Interviewer: The target is a T9SS type A sorting domain-containing protein from Flammeovirga, possibly just one domain of it.

Target sequence: MLLKKIKRSKKKNTSQNKWMVYPTLVYDITKIHTPLPTDKFSICIKCINDKIIFESEGCGITDINMSKFDKGIYNIYIHYKGGQYYSRVLKR

Starting minibinder: SEEREEKLEAVIKMIFEIIDEAAEELSKKYDPKIVERVKKEMKKEFAEFLEDLNEDGQLEIFVKSEDPKEIIYDAFENNAEYVQQQ

Computed backbone of the complex, before any changes:
Amino acid sequence: MLLKKIKRSKKKNTSQNKWMVYPTLVYDITKIHTPLPTDKFSICIKCINDKIIFESEGCGITDINMSKFDKGIYNIYIHYKGGQYYSRVLKR
Amino acid sequence: SEEREEKLEAVIKMIFEIIDEAAEELSKKYDPKIVERVKKEMKKEFAEFLEDLNEDGQLEIFVKSEDPKEIIYDAFENNAEYVQQQ
């Protein structure tokens, strides 16, 4: 007996399925977006002179509160199992 | 002071020109309608950022950054990628 092919409607992809930091112009809070809600990571934020100013860990979509950071340019490094992600942000 | 406002206006003009250049390049990679929306948002956000820096006396430090084009391009592409994935 042949399995009946199930025709599926095209699903519109509207979810964040990638590692991302957004927004990158930040008043107070930026978010770490993970592909899965169970994804774990560590985060390291350095100012432009490479000094580490923040380190933490997270799981899934995670808020990073930058409200007390001085205005300027920061480098955000995210490390996870199997890779890393890098983003530059501007603190307003 | 009038001199500080003239410097601010000149820096804003320079940054807007860089944003326009980045938009032209990114329109080759992303939907031009998305790029146009992001371009307008970038100009607004950067003008406000530069005004804040100028109020704090930090405008010249930012202008002396070695990579203003790289900073703007990275932010622009991040925003375009985010909007496209929505």

Designer: All structures and outcomes here are computed rather than measured, with effects on binding predicted from modelled interfaces.

Interviewer: What does Asp74Asn do in the binder's fourth helix?

Designer: It ranks lower than the starting design, our baseline. Asp74 forms a salt bridge with the target's Arg88, and the mutant has no reliable pose. Asparagine is similar in size but neutral, so the charge probably matters.

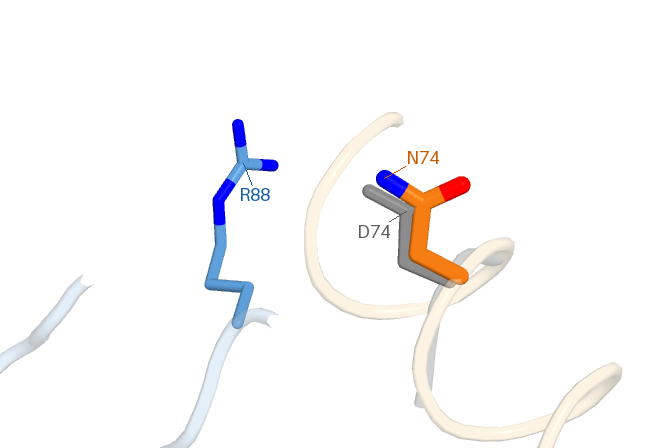
Asp74Asn overlaid on the baseline pose near Arg88, with the old side chain gray, the new one orange and target residues blue. The close-ups each come from a single predicted structure, whose polar contacts are dashed; the discussion ignores those that don't recur across predictions.

Interviewer: And Ile71Gln, in the same helix?

Designer: That is computed to be unfavorable. Ile71 rests against the target's Ile73 and Leu90, a hydrophobic patch that likely suits a polar amide poorly. No convincing complex emerges.

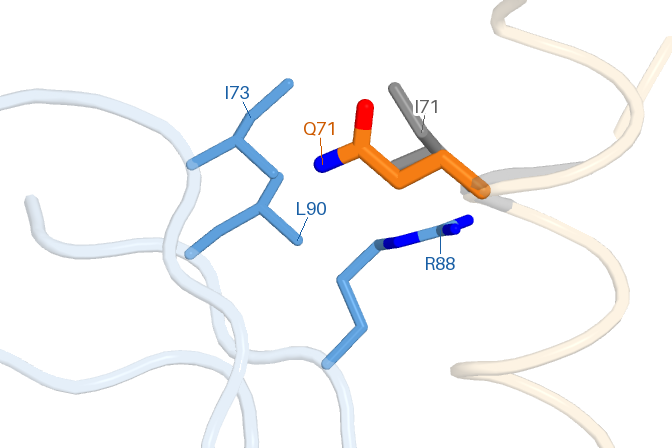
Ile71Gln overlaid on the baseline pose beside target Ile73, Arg88 and Leu90.

Interviewer: What about Asp74Trp?

Designer: It scores below the baseline, with an uncertain pose. Like asparagine, tryptophan cannot form the salt bridge to the target's Arg88, which again points to the charge.

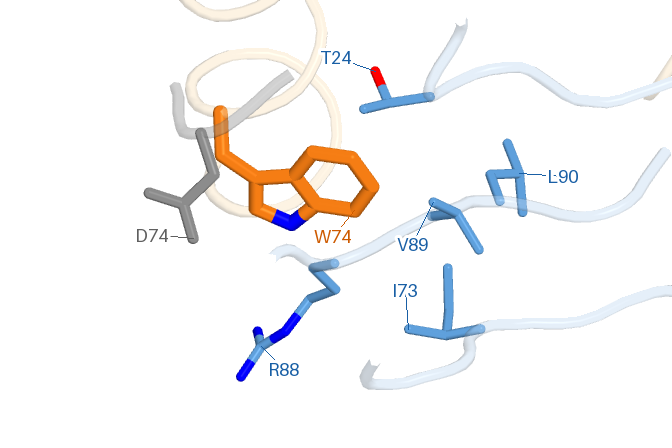
Asp74Trp with target Thr24, Ile73, Arg88 and Leu90.

Interviewer: How does Glu48Trp fare in the second helix?

Designer: We expect a weaker binder. Glu48 pairs with the target's Arg92, and a bulky neutral ring gives up that attraction. This may be the cause, though the mutant's placement is too uncertain to tell.

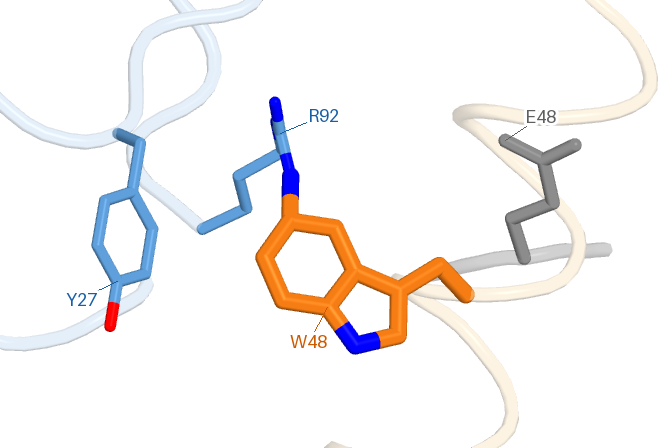
Glu48Trp near target Tyr27 and Arg92.

Interviewer: Gln85Asn, near the binder's C-terminus?

Designer: It ranks about level, so the baseline stays. Gln85 lies against the target's Gln16, while the shorter asparagine only grazes Thr14, Gln16 and Lys18. That contact seems to count for little.

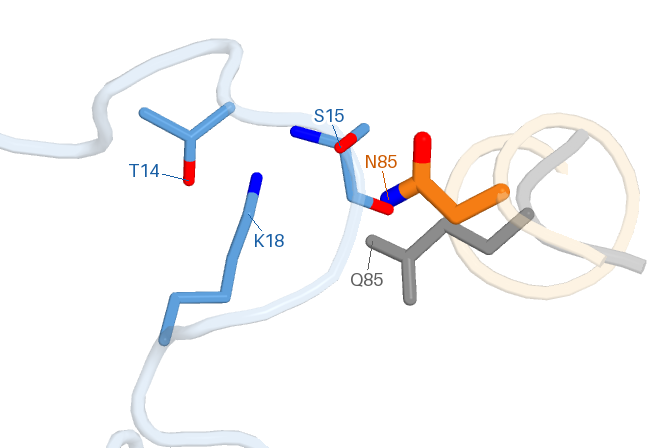
Gln85Asn near target Thr14, Ser15 and Lys18, with the old binder overlaid on the new pose.

Interviewer: What happens with Phe49Leu in the second helix?

Designer: The mutant ranks lower. Phe49 sits against the target's Leu90 and Arg92. Leucine is still hydrophobic, yet the model finds no dependable pose, and the contacts don't show why.

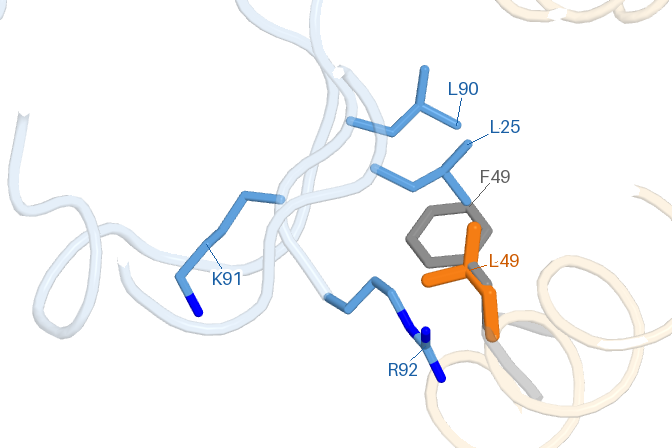
Phe49Leu overlaid on the baseline pose beside target Leu25, Leu90 and Arg92.

Interviewer: And Glu70Tyr, in the fourth helix?

Designer: It is computed to be unfavorable. Glu70 lies along the target's Arg88 and forms a salt bridge with it. Tyrosine removes the charge and adds bulk, and without a trustworthy pose this mutant cannot separate the two effects.

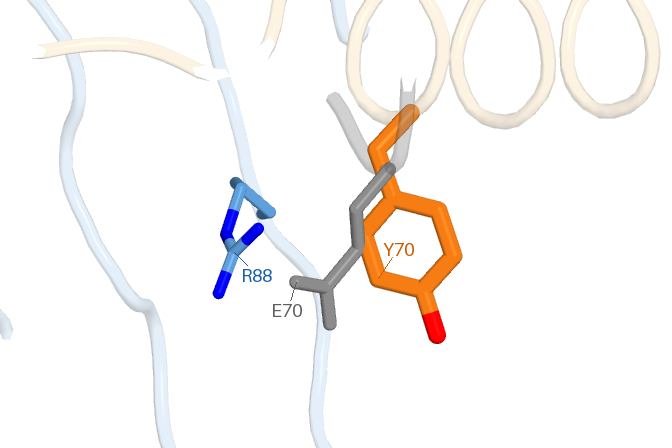
Glu70Tyr beside target Arg88.

Interviewer: Asp52Phe, in the second helix?

Designer: That scores below the baseline and yields no credible pose. Asp52 only brushes the target's Lys71, but an acid may suit these positively charged surroundings better than a large nonpolar ring.

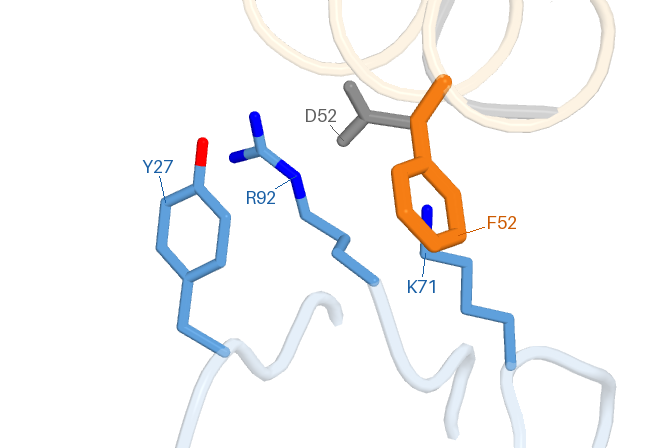
Asp52Phe overlaid on the baseline pose near target Tyr27, Lys71 and Arg92.

Interviewer: What does Phe49Val do?

Designer: It comes out roughly even and isn't kept. The binder adopts a different pose, with valine against the target's Ile73 and Arg88 instead of Leu90 and Arg92, so this says little about the original site.

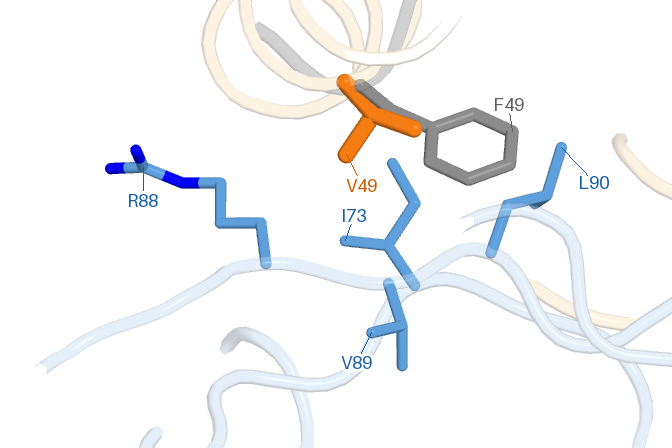
Phe49Val with target Ile73, Arg88, Val89 and Leu90, the old binder overlaid on the new pose.

Interviewer: And Asn79Thr, in the fourth helix?

Designer: It ranks higher and becomes the baseline. Both side chains lean on the target's Tyr22, and the binder's Met42 gains a contact with target Leu25. Threonine's methyl group may suit the aromatic ring, though the gain could be indirect.

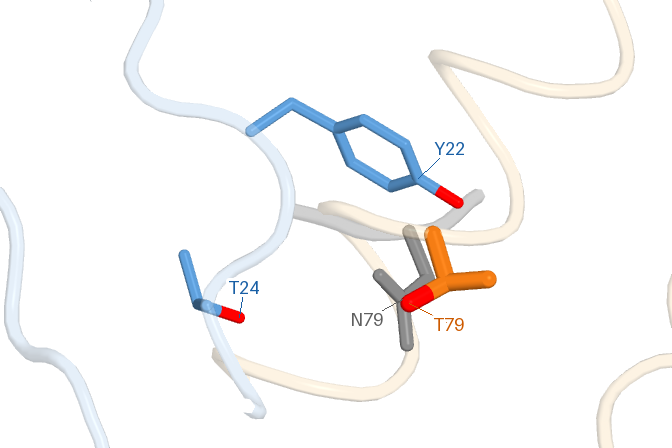
Asn79Thr beside target Tyr22 and Thr24.

Interviewer: With Thr79 in place, what about Glu70Ala?

Designer: This is expected to be a stronger binder, and it is carried forward. The salt bridge to the target's Arg88 goes, leaving only slight contact. The pose shifts, moving the binder's Phe62 from target Ile73 to Leu90. So this charge is dispensable, and tyrosine's problem may be its size.

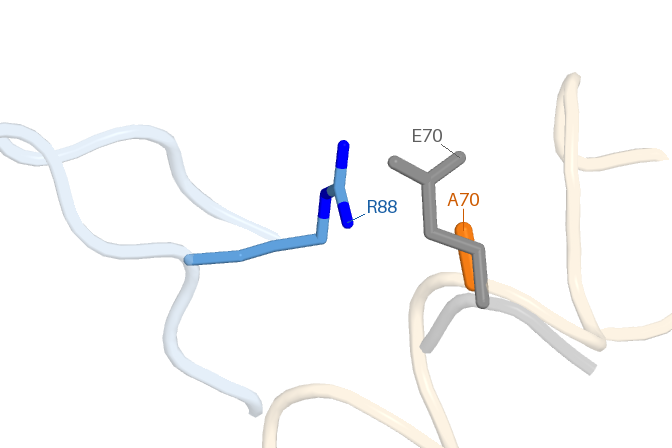
Glu70Ala beside target Arg88.

Interviewer: How does Phe49Val behave on this baseline?

Designer: It is computed to be about neutral again, and Phe49 stays. This time valine keeps the contacts with the target's Leu90 and Arg92. The binder's Ala70, Asp74 and Ala75 gain contacts while Met42, Phe46 and Asn78 lose some, perhaps cancelling out. The ring seems optional, although leucine's result remains unexplained.

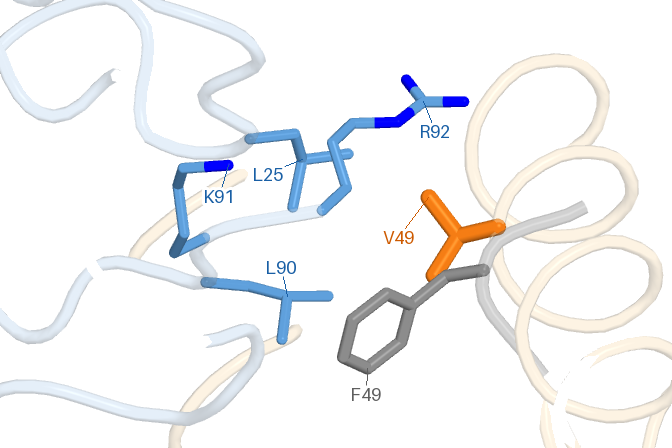
Phe49Val with target Leu25, Leu90 and Arg92.

Interviewer: What about Phe62Val and Ser65Ala in the third helix, with Ala75Ser and Tyr82His in the fourth?

Designer: Together they rank lower. The pose shifts, Val62 loses phenylalanine's contact with the target's Leu90, and His82 keeps target Tyr22 but loses Met20. Ser75 gains a hydrogen bond to target Thr24, and position 65 still just skims target Ile73. Reduced hydrophobic contact is a plausible cause, but no single mutation can be blamed.

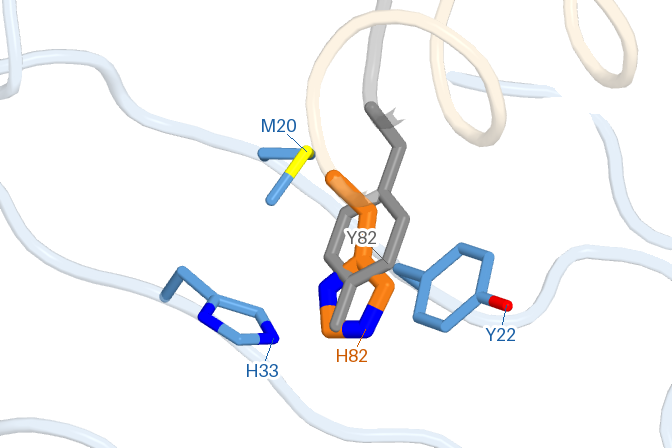
Tyr82His with target Met20, Tyr22 and His33.

Interviewer: And Asp74Asn, now that the binder has Ala70 and Thr79?

Designer: It scores far below the baseline, with no reliable pose. With Glu70 gone, Asp74 supplies the remaining salt bridge to the target's Arg88, which may be why neutralizing it costs more here.

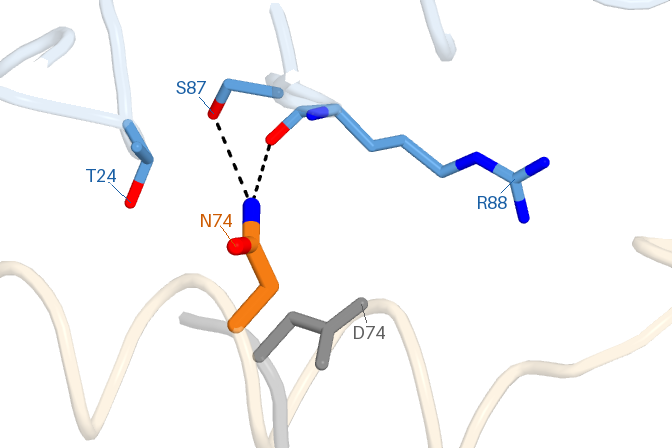
Asp74Asn near target Thr24, Ser87 and Arg88.

Interviewer: Glu45Arg, Phe46Ile, Glu81Leu and Gln86Arg together?

Designer: We expect a much weaker binder. In the baseline, Glu45 touches the target's Leu25, Phe46 covers Leu25 and Leu90, and Glu81 rests on Met20 while pairing with Lys18. Gln86 has no lasting contact. Removing acids and adding arginines may be costly against a basic surface, but the pose is uncertain and the effects are inseparable.

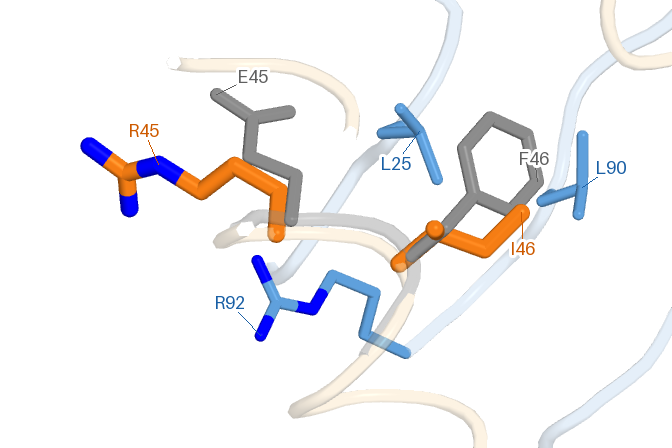
Glu45Arg and Phe46Ile overlaid on the baseline pose near target Leu25, Leu90 and Arg92.

Interviewer: How about Gln58Asp, Glu81Gln, Tyr82Phe and Gln85Asn?

Designer: The combination is computed to be unfavorable. Phe82 adds the target's His33 to its Met20 and Tyr22 contacts, but Gln81 loses the salt bridge to target Lys18. Asp58 loses a faint contact with target Lys71, and Asn85 remains marginal. As the pose shifts, the binder's Phe62 leaves target Leu90 and its Ile71 leaves Arg88. These losses may outweigh the added ring contact.

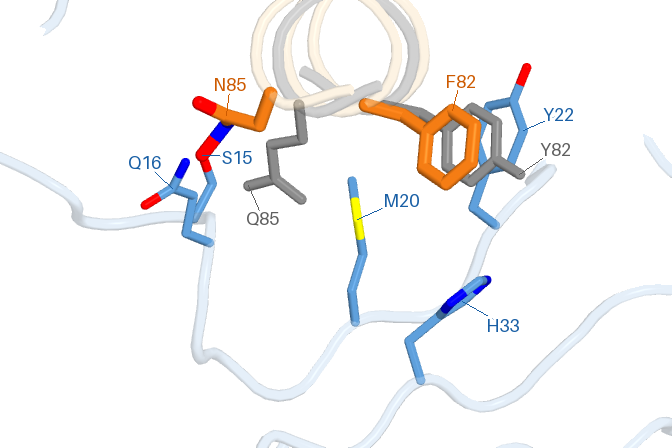
Tyr82Phe and Gln85Asn near target Ser15, Met20, Tyr22 and His33, with the old binder overlaid on the new pose.

Interviewer: And Asp67Gln, Thr79Glu, Tyr82Trp and Gln85Asn?

Designer: That mutant ranks far higher and becomes the baseline. Glu79 still lies against the target's Tyr22 and now hydrogen-bonds to it, while Trp82 spans target Met20, Tyr22 and His33. Gln67, in a loop, just reaches target Ile73, and Asn85 grazes target Lys18. The pose shifts, giving the binder's Glu45 a salt bridge to Arg92 and its Phe49 a contact with Lys71, while Met42 leaves Leu25. The hydrogen bond and broad ring plausibly help, but neither is isolated, and Phe82 also reaches His33 in a lower-ranking mutant.

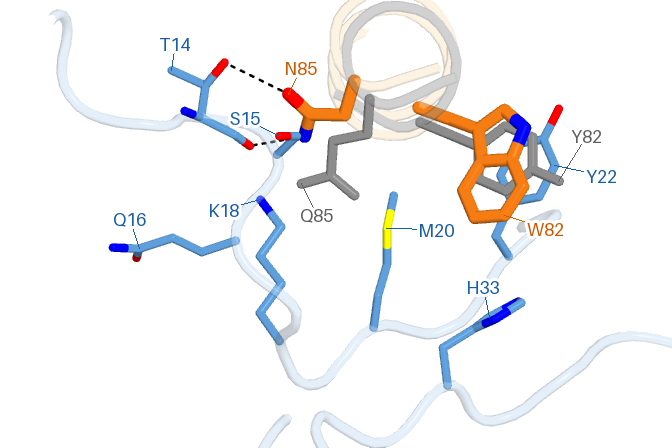
Tyr82Trp and Gln85Asn near target Lys18, Met20, Tyr22 and His33.

Interviewer: What do Glu45Gln, Phe46Pro, Gln67Glu and Ile71Tyr do?

Designer: They score far below the baseline, and no convincing pose emerges. Gln45 cannot keep the salt bridge to the target's Arg92. Proline removes the ring covering target Leu25 and Leu90 and may distort the second helix. Tyrosine may crowd the spot where the binder's Ile71 meets target Ile73, Arg88, Val89 and Leu90, while Gln67 has little contact to lose. Any of these could contribute.

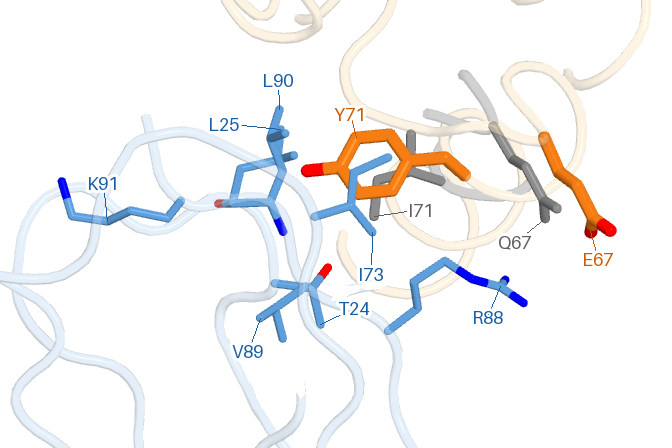
Ile71Tyr and Gln67Glu overlaid on the baseline pose near target Ile73, Arg88, Val89 and Leu90.

Interviewer: Which design comes out best overall?

Designer: The one carrying Asp67Gln, Glu70Ala, Asn79Glu (by way of threonine), Tyr82Trp and Gln85Asn. It ranks far higher than the start, and its interface is predicted with confidence.

Final sequence: SEEREEKLEAVIKMIFEIIDEAAEELSKKYDPKIVERVKKEMKKEFAEFLEDLNEDGQLEIFVKSEQPKAIIYDAFENEAEWVQNQ

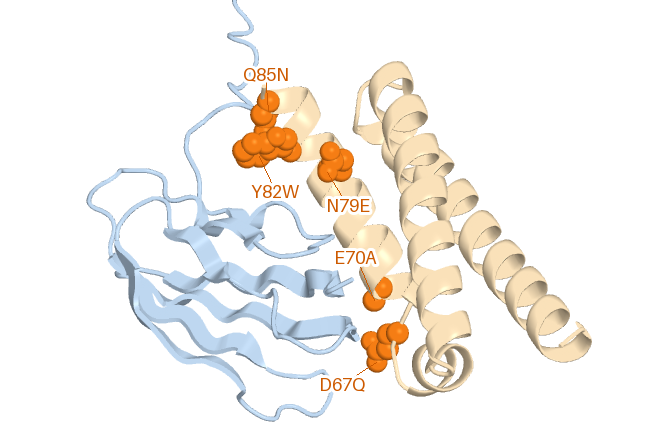
The final complex, with the target pale blue, the binder pale orange and side chains that differ from the start as orange spheres.

Interviewer: So what does this target want from a binder?

Designer: The predictions favor a hydrophobic center bordered by acids. The binder's Phe46, Phe49, Phe62 and Ile71 gather around the target's Leu90, reaching Leu25 and Ile73 on either side. Position 49 tolerates valine, though leucine ranks lower. Around them, binder Asp74 pairs with target Arg88, Glu45 and Glu48 with Arg92, Asp56 with Lys71, and Glu81 with Lys18. Single mutations best support the acids at 74 and 48, whereas position 70 does better with small alanine.

Along the fourth helix, binder Asn78 hydrogen-bonds to the backbone of target Val21 and Thr24. Glu79 and Trp82 cover the target's Tyr22 region, though they are favored only as part of a group. The predictions argue against neutralizing Asp74, a polar amide at binder position 71, and bulky aromatics at binder positions 48, 52, 70 and 74.